# Side-chain replacements in a nanobody against glutaredoxin

Target, a glutaredoxin from Gammaproteobacteria: MITEPMTMANEETLILYLRNGCGYCHYVQDAIRKLGLTVEERNIWEDPAFEEELMSVTGRRVVPVLRAIDNEGASRWIPESRDIIEYLVSHHSAD

Starting nanobody (VHH): QVQLQESGGGLVQPGGSLRLSCAASGTPIRFFDMGWYRQAPGKERELVASIDFLGSTEYAESVEGRFTISRDNVKNTLYLQMNSLKPEDTAMYYCRDEHDESWGQGTQVTVSS

Predicted structure:
């Protein structure tokens, strides 16, 4: 069972925090590609501001982390590749 | 933490059919890519069929047209329907969750007259 409210596909803004050489990030990117989603990528090794943002919210420099922003500007932060993929499929699947 | 349990193997004559099952626990399999692999004695384990979370399937050339991968998301179970079996299909068959790279214990398929 997904969340109680009906979730409309394509209503959220999606941001993926990642880094070079991250195998679990690749699994998430593959799911994004297959779902046809538009996601902004923030590489924490390329811009220290992205790493600091991640640190301030999660307390760790661990990627991947998905940030889903609803139409009211509220952010949901989802660490862990398996949890990210479950979220994306549950909320953005054509099925 | 994904646990996979294969069943449905056995001894069958050439031309026969078998349906393999892989019961999964610890995670809903509908979210992830899943596959069937096989390993004959003295050979490397090889991909037989895969299904992604969108339901798209791929098959090894040696089994295309004869084998069908499917899943039942309610039962959290992956299937392999094997038709027109040949002696060269004899192998231990394994289910795999591609994200966690988890394997089941395997089920033996033997095709022999």
């Amino acid at each position: 069972m997904i969340t109680e409210p009906m979730t409309m596909a394509n209503e959220e803004t999606l941001i993926l925090y990642l880094r070079n050489g991250c195998g679990y990030c690749h699994y998430v990117q593959d799911a994004i590609r297959k779902l046809g989603l538009t996601v902004e990528e923030r590489n924490i090794w390329e811009d220290p501001a992205f790493e600091e943002e991640l640190m301030s919210v999660t307390g760790r420099r661990v990627v991947p982390v998905l940030r889903a922003i609803d139409n009211e500007g509220a952010s949901r932060w989802i660490p862990e590749s398996r949890d990210i993929i479950e979220y994306l499929v549950s909320h953005h699947s054509a099925d | 933490q994904v646990q996979l349990q294969e069943s449905g193997g056995g001894l069958v004559q050439p031309g026969g059919s078998l349906r393999l099952s892989c019961a999964a626990s610890g995670t809903p399999i509908r979210f992830f890519d899943m596959g069937w692999y096989r390993q004959a004695p003295g050979k490397e384990r090889e991909l037989v069929a895969s299904i992604d979370f969108l339901g798209s399937t791929e098959y090894a050339e040696s089994v295309e047209g004869r084998f069908t991968i499917s899943r039942d998301n309610v039962k959290n179970t992956l299937y392999l329907q094997m038709n027109s079996l040949k002696p060269e299909d004899t192998a231990m068959y394994y289910c795999r969750d591609e994200h966690d790279e988890s394997w089941g214990q395997g089920t033996q398929v033997t095709v022999s007259s």

The site lay on the target's helices, where a hydrophobic patch (Ala31, Leu35, Ile85, Val89) was bordered by Lys34, Arg82 and Glu86, with Tyr24 and Tyr27 nearby. Numbering is sequential along each chain and follows no antibody scheme.

All structures and binding changes were predicted computationally, not measured. Each mutant was compared with the parent sequence, the best design at that point.

## R30E + H99V

Mutant R30E + H99V behaved as a compromised binder in the prediction. In the parent sequence, His99 in CDR3 lay against target Tyr24, Tyr27 and Arg82 and hydrogen-bonded to Ser81, while Arg30 in CDR1 had no lasting contact. The mutant could not be placed reliably, and neither replacement could be blamed alone.

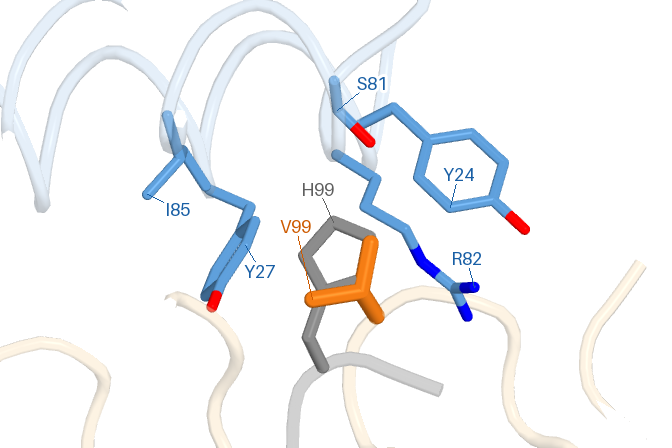
H99V beside target Tyr24, Tyr27, Ser81 and Arg82, with the old side chain gray, the new one orange and target residues blue. These views use one predicted model apiece and draw its polar contacts as dashes; the discussion ignores those that don't recur across predictions.

## F31Y + F53W

Following F31Y + F53W, predicted binding was reduced. Binder Phe31 had rested on target Glu86 and Val89, and Phe53 in CDR2 on target Ala31, Lys34, Leu35 and Val89. An added hydroxyl or a larger ring may have fitted this largely nonpolar surface poorly, though the new contacts were uncertain.

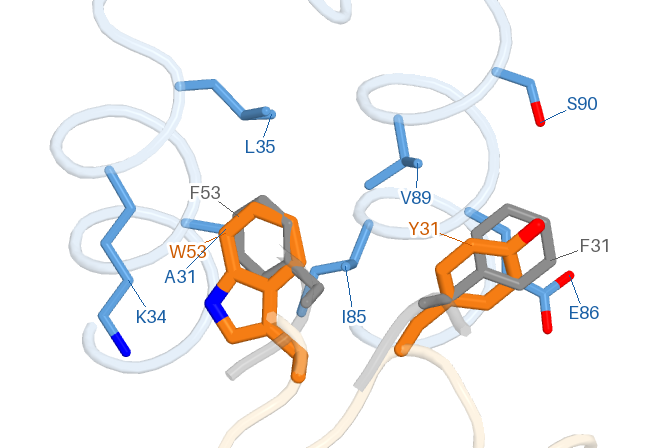
F53W and F31Y near target Ala31, Lys34, Leu35, Glu86 and Val89.

## D100V

Applied to the parent sequence, D100V was computed to be binding-neutral and was not kept. Asp100 in CDR3 had formed a salt bridge with target Arg82, which valine only grazed. The hydrogen bond from binder Glu101 to target Tyr27 also disappeared, so neither interaction seemed essential.

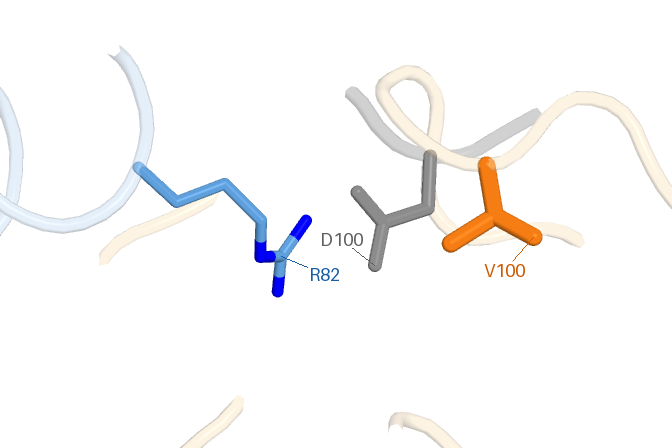
D100V beside target Arg82.

## D100R

Modelled binding with D100R worsened, and no dependable complex emerged. Because valine had shown that the salt bridge could be spared, the likelier cause was the long, positive side chain introduced near target Arg82.

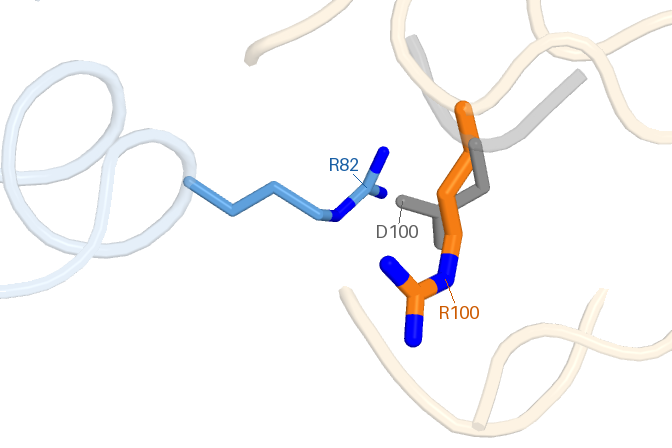
D100R beside target Arg82.

## F31I + D52H + E98G

Carrying F31I + D52H + E98G, the nanobody was predicted to bind more weakly than the parent sequence. It gave up the ring facing target Glu86 and Val89, the Asp52 carboxylate paired with target Lys34, and a glutamate that brushed target Tyr27. Its placement was uncertain, and the three effects could not be separated.

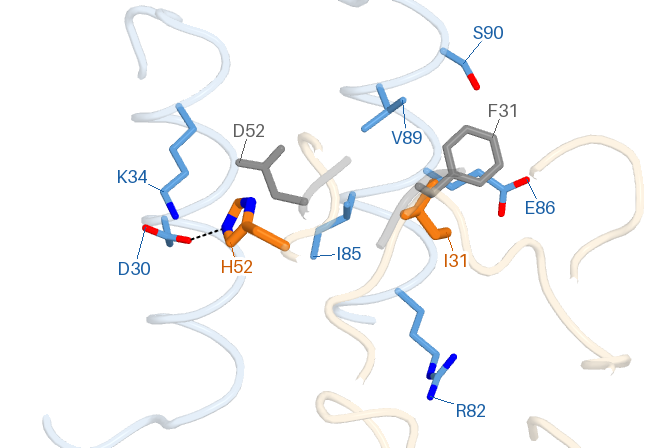
F31I and D52H near target Lys34, Glu86 and Val89.

## F32W + D52E + D100Y

Mutant F32W + D52E + D100Y was modelled as a poorer binder. Phe32 in CDR1 had nestled against target Arg82, Ile85 and Glu86, while the two aspartates had paired with target Lys34 and Arg82. All three side chains grew, so crowding was plausible, but there was no reliable structure to confirm it.

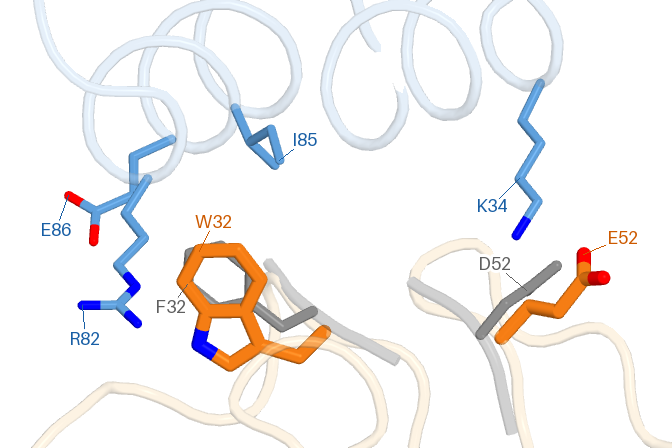
F32W and D52E with target Lys34, Arg82, Ile85 and Glu86.

## F32R + L54G

Following F32R + L54G, predicted binding was greatly reduced, with no convincing arrangement on the target. Arginine put a positive charge where a ring had met target Arg82 and Ile85, and glycine removed the CDR2 side chain that had leaned on target Lys34. Both repulsion and lost packing may have contributed.

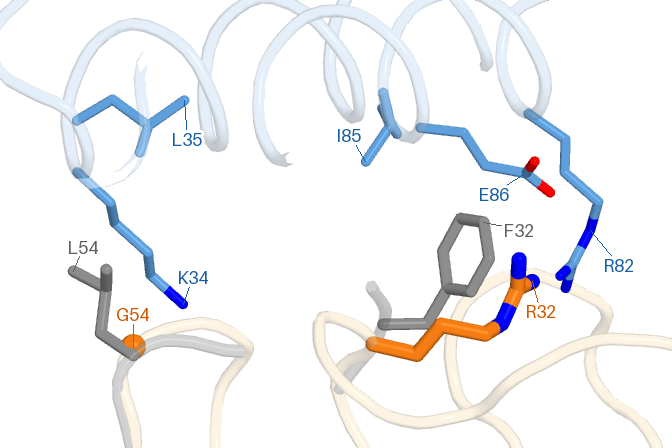
F32R and L54G laid onto the parent's pose, near target Lys34, Arg82 and Ile85.

## T27R

Applied to the parent sequence, T27R was neutral for predicted binding and was not carried forward. Like Thr27, the new CDR1 arginine lay against target Arg82. It gained a salt bridge with target Asp83, a benefit perhaps cancelled by the like charge of Arg82.

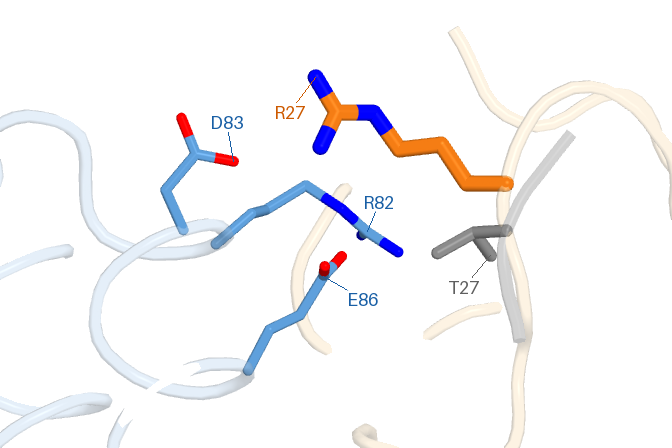
T27R near target Arg82, Asp83 and Glu86.

## F32Y

Computed binding with F32Y worsened. The only addition was a hydroxyl on the ring that had contacted target Arg82, Ile85 and Glu86. The new contacts were unresolved, but the result suggested little room for extra bulk or polarity.

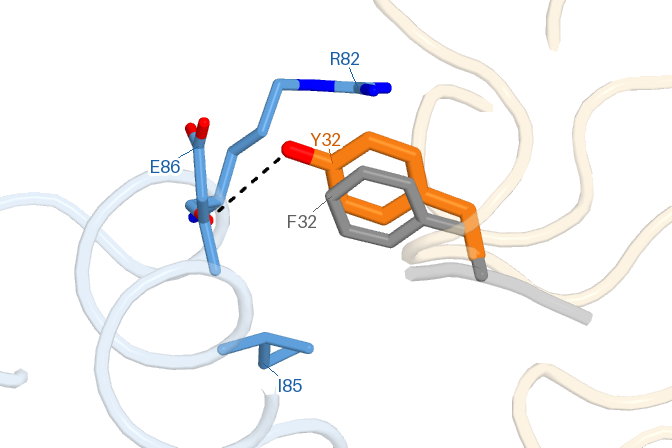
F32Y with target Arg82, Ile85 and Glu86.

## F53G

Carrying F53G, the nanobody was expected to be a weaker binder, and its position became uncertain. Glycine left no side chain to cover target Ala31, Lys34, Leu35 and Val89, offered no polar group in exchange, and may have loosened CDR2.

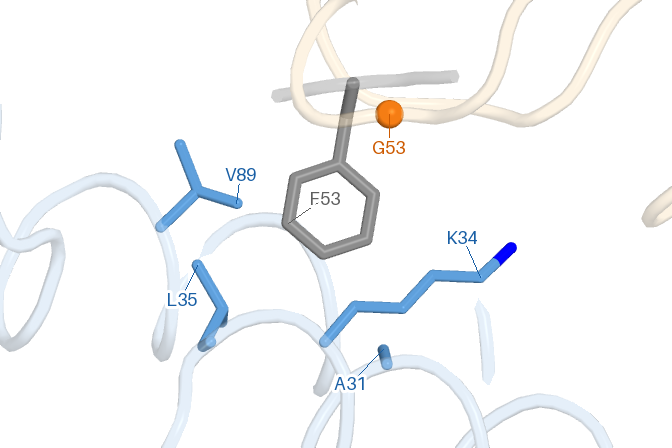
F53G with target Ala31, Lys34, Leu35 and Val89.

## R30E + F53H

Mutant R30E + F53H behaved as an improved binder in the prediction and became the parent sequence. The nanobody shifted on the target. Where Arg30 had lacked a partner, Glu30 made a salt bridge and a backbone hydrogen bond with target Lys34. Residue 53 left the hydrophobic patch to lie against target Tyr27 and Asp30, hydrogen-bonding to Asp30 and making a backbone hydrogen bond with Lys34.

Binder Phe31 left target Glu86 and took over Ala31, Lys34 and Leu35, while binder Asp52 and Leu54 released Lys34. The gain probably came from adding polar contacts while keeping the patch covered, and could not be assigned to either replacement alone.

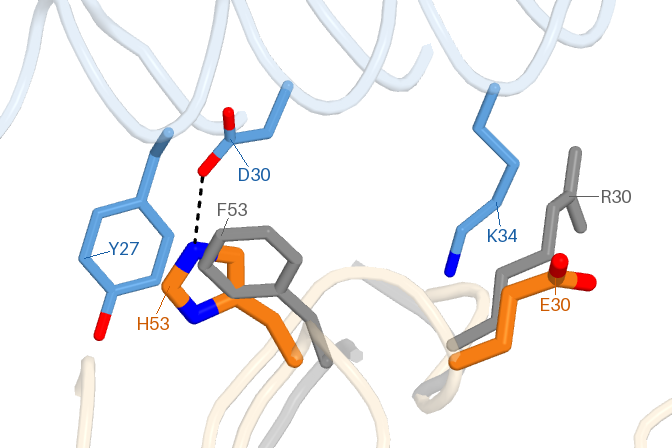
F53H and R30E with target Tyr27, Asp30 and Lys34, the old binder laid onto the new pose.

## T27K + F31E

Following T27K + F31E, modelled binding fell sharply. Binder Thr27 had hydrogen-bonded to target Arg82 and Glu86, and binder Phe31 had spanned the hydrophobic patch. No trustworthy complex resulted, but burying a carboxylate on that patch would likely be costly, and lysine may have repelled Arg82.

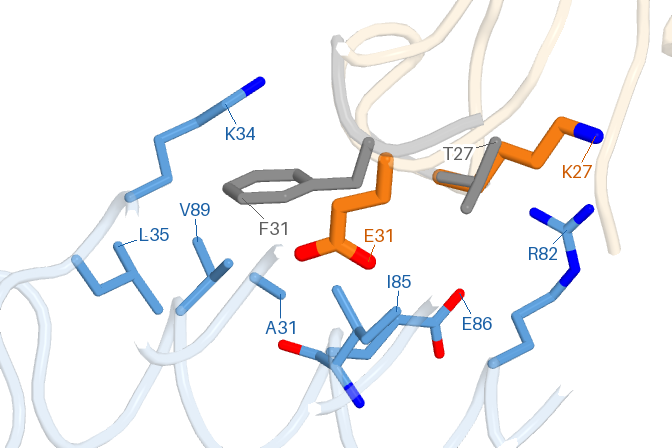
F31E and T27K laid onto the parent's pose, near target Ala31, Leu35, Arg82, Ile85 and Val89.

## H53K

Applied to the parent sequence, H53K strongly disfavored predicted binding and left the interface undefined. Lysine could in principle have paired with target Asp30. The result suggested that histidine's compact ring, which met target Tyr27 while hydrogen-bonding to Asp30, mattered more than an opposite charge.

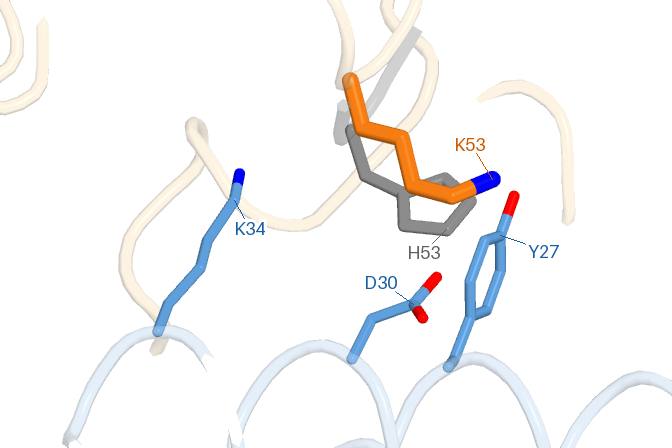
H53K near target Tyr27, Asp30 and Lys34.

## H99F

Computed binding with H99F improved, and the replacement was kept. Phe99 retained histidine's contacts with target Tyr24 and Tyr27, gave up the hydrogen bond to Ser81 and reached Arg82. Binder Phe32 lost contact with target Tyr27. A nonpolar side chain against the two tyrosines appeared to be worth more than the hydrogen bond.

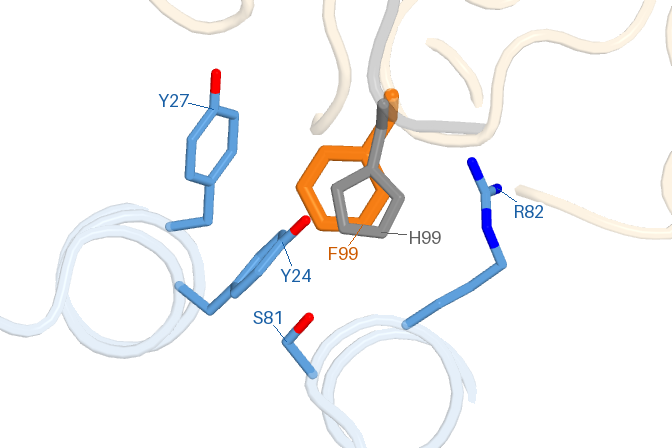
H99F with target Tyr24, Tyr27, Ser81 and Arg82.

## T57I + E58K + E101G

Carrying T57I + E58K + E101G, the nanobody was predicted to bind more strongly and became the parent sequence. Binder positions 57 and 58 in CDR2 and 101 in CDR3 had no persistent target contact before or after, so the contacts did not explain the gain.

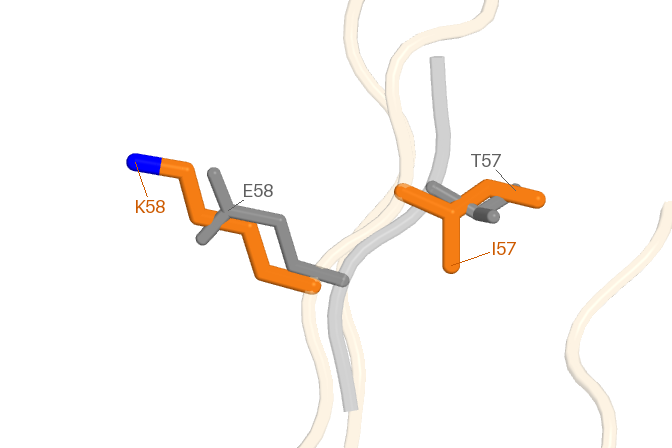
T57I and E58K, with no target residue close enough to be drawn.

## F31L + F99Y + D100Y

Mutant F31L + F99Y + D100Y was modelled as a severely compromised binder, with no settled placement. The replacements shrank the side chain on the hydrophobic patch, added a hydroxyl near target Tyr24 and Tyr27, and exchanged an acidic partner of target Arg82 for a bulky ring. Any of these could have contributed.

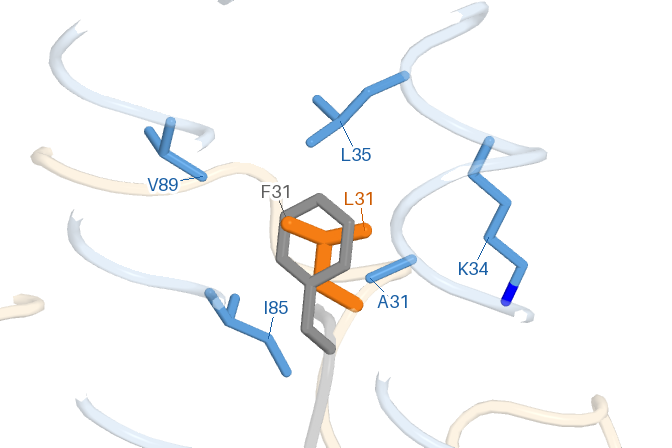
F31L with target Ala31, Lys34, Leu35, Ile85 and Val89.

## P28L + F99V

Following P28L + F99V, predicted binding was enhanced, and both replacements were kept. Pro28 in CDR1 had touched only target Val89, whereas leucine also reached Ile85 and Glu86. Val99 stayed on target Tyr24 and Tyr27 but left Arg82. Binder Phe32 gained target Tyr27 and Ser81, and binder Thr27 lost its hydrogen bond to target Glu86.

Broader CDR1 packing may explain the gain, although neither replacement was tested alone. Glu30 and Val99, unfavorable together in the starting design, now coexisted, suggesting that their effect depended on the surrounding residues.

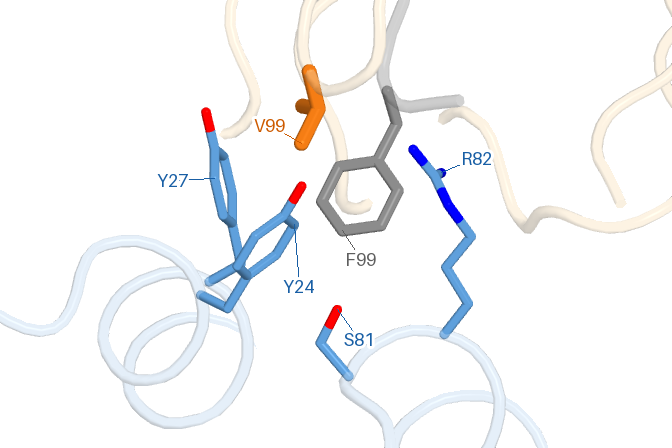
F99V with target Tyr24, Tyr27, Ser81 and Arg82.

## The final design and the target's preferences

The best design carried P28L + R30E + F53H + T57I + E58K + H99V + E101G. It was predicted to bind far better than the start, with a confidently modelled interface.

Final sequence: QVQLQESGGGLVQPGGSLRLSCAASGTLIEFFDMGWYRQAPGKERELVASIDHLGSIKYAESVEGRFTISRDNVKNTLYLQMNSLKPEDTAMYYCRDEVDGSWGQGTQVTVSS

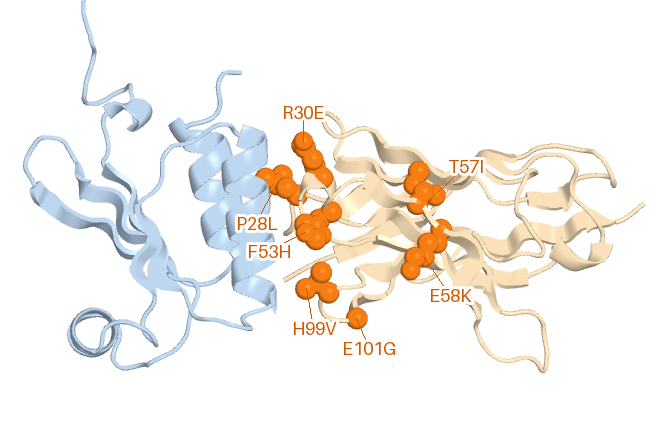
The final complex, with the target pale blue, the binder pale orange and side chains that differ from the start as orange spheres.

The predictions favored a nonpolar core built on CDR1: Phe31 over target Ala31, Leu35, Ile85 and Val89, Leu28 beside it, and Phe32 against target Tyr27, Ser81, Arg82 and Ile85. In the shifted pose, they favored valine or phenylalanine at binder position 99, facing target Tyr24 and Tyr27.

Around that core, they favored matched polar partners: binder Glu30 for target Lys34 and binder His53 for target Asp30. Binder Asp33 hydrogen-bonded to target Tyr27, while binder Thr27, Asp97 and Asp100 engaged target Arg82, although Asp100 had been dispensable in the starting design.

Single replacements argued against tyrosine at binder position 32, glycine or lysine at 53, and arginine at 100. Charged residues at 31 or 32 accompanied large predicted losses and also looked best avoided, though each was tried only alongside another replacement.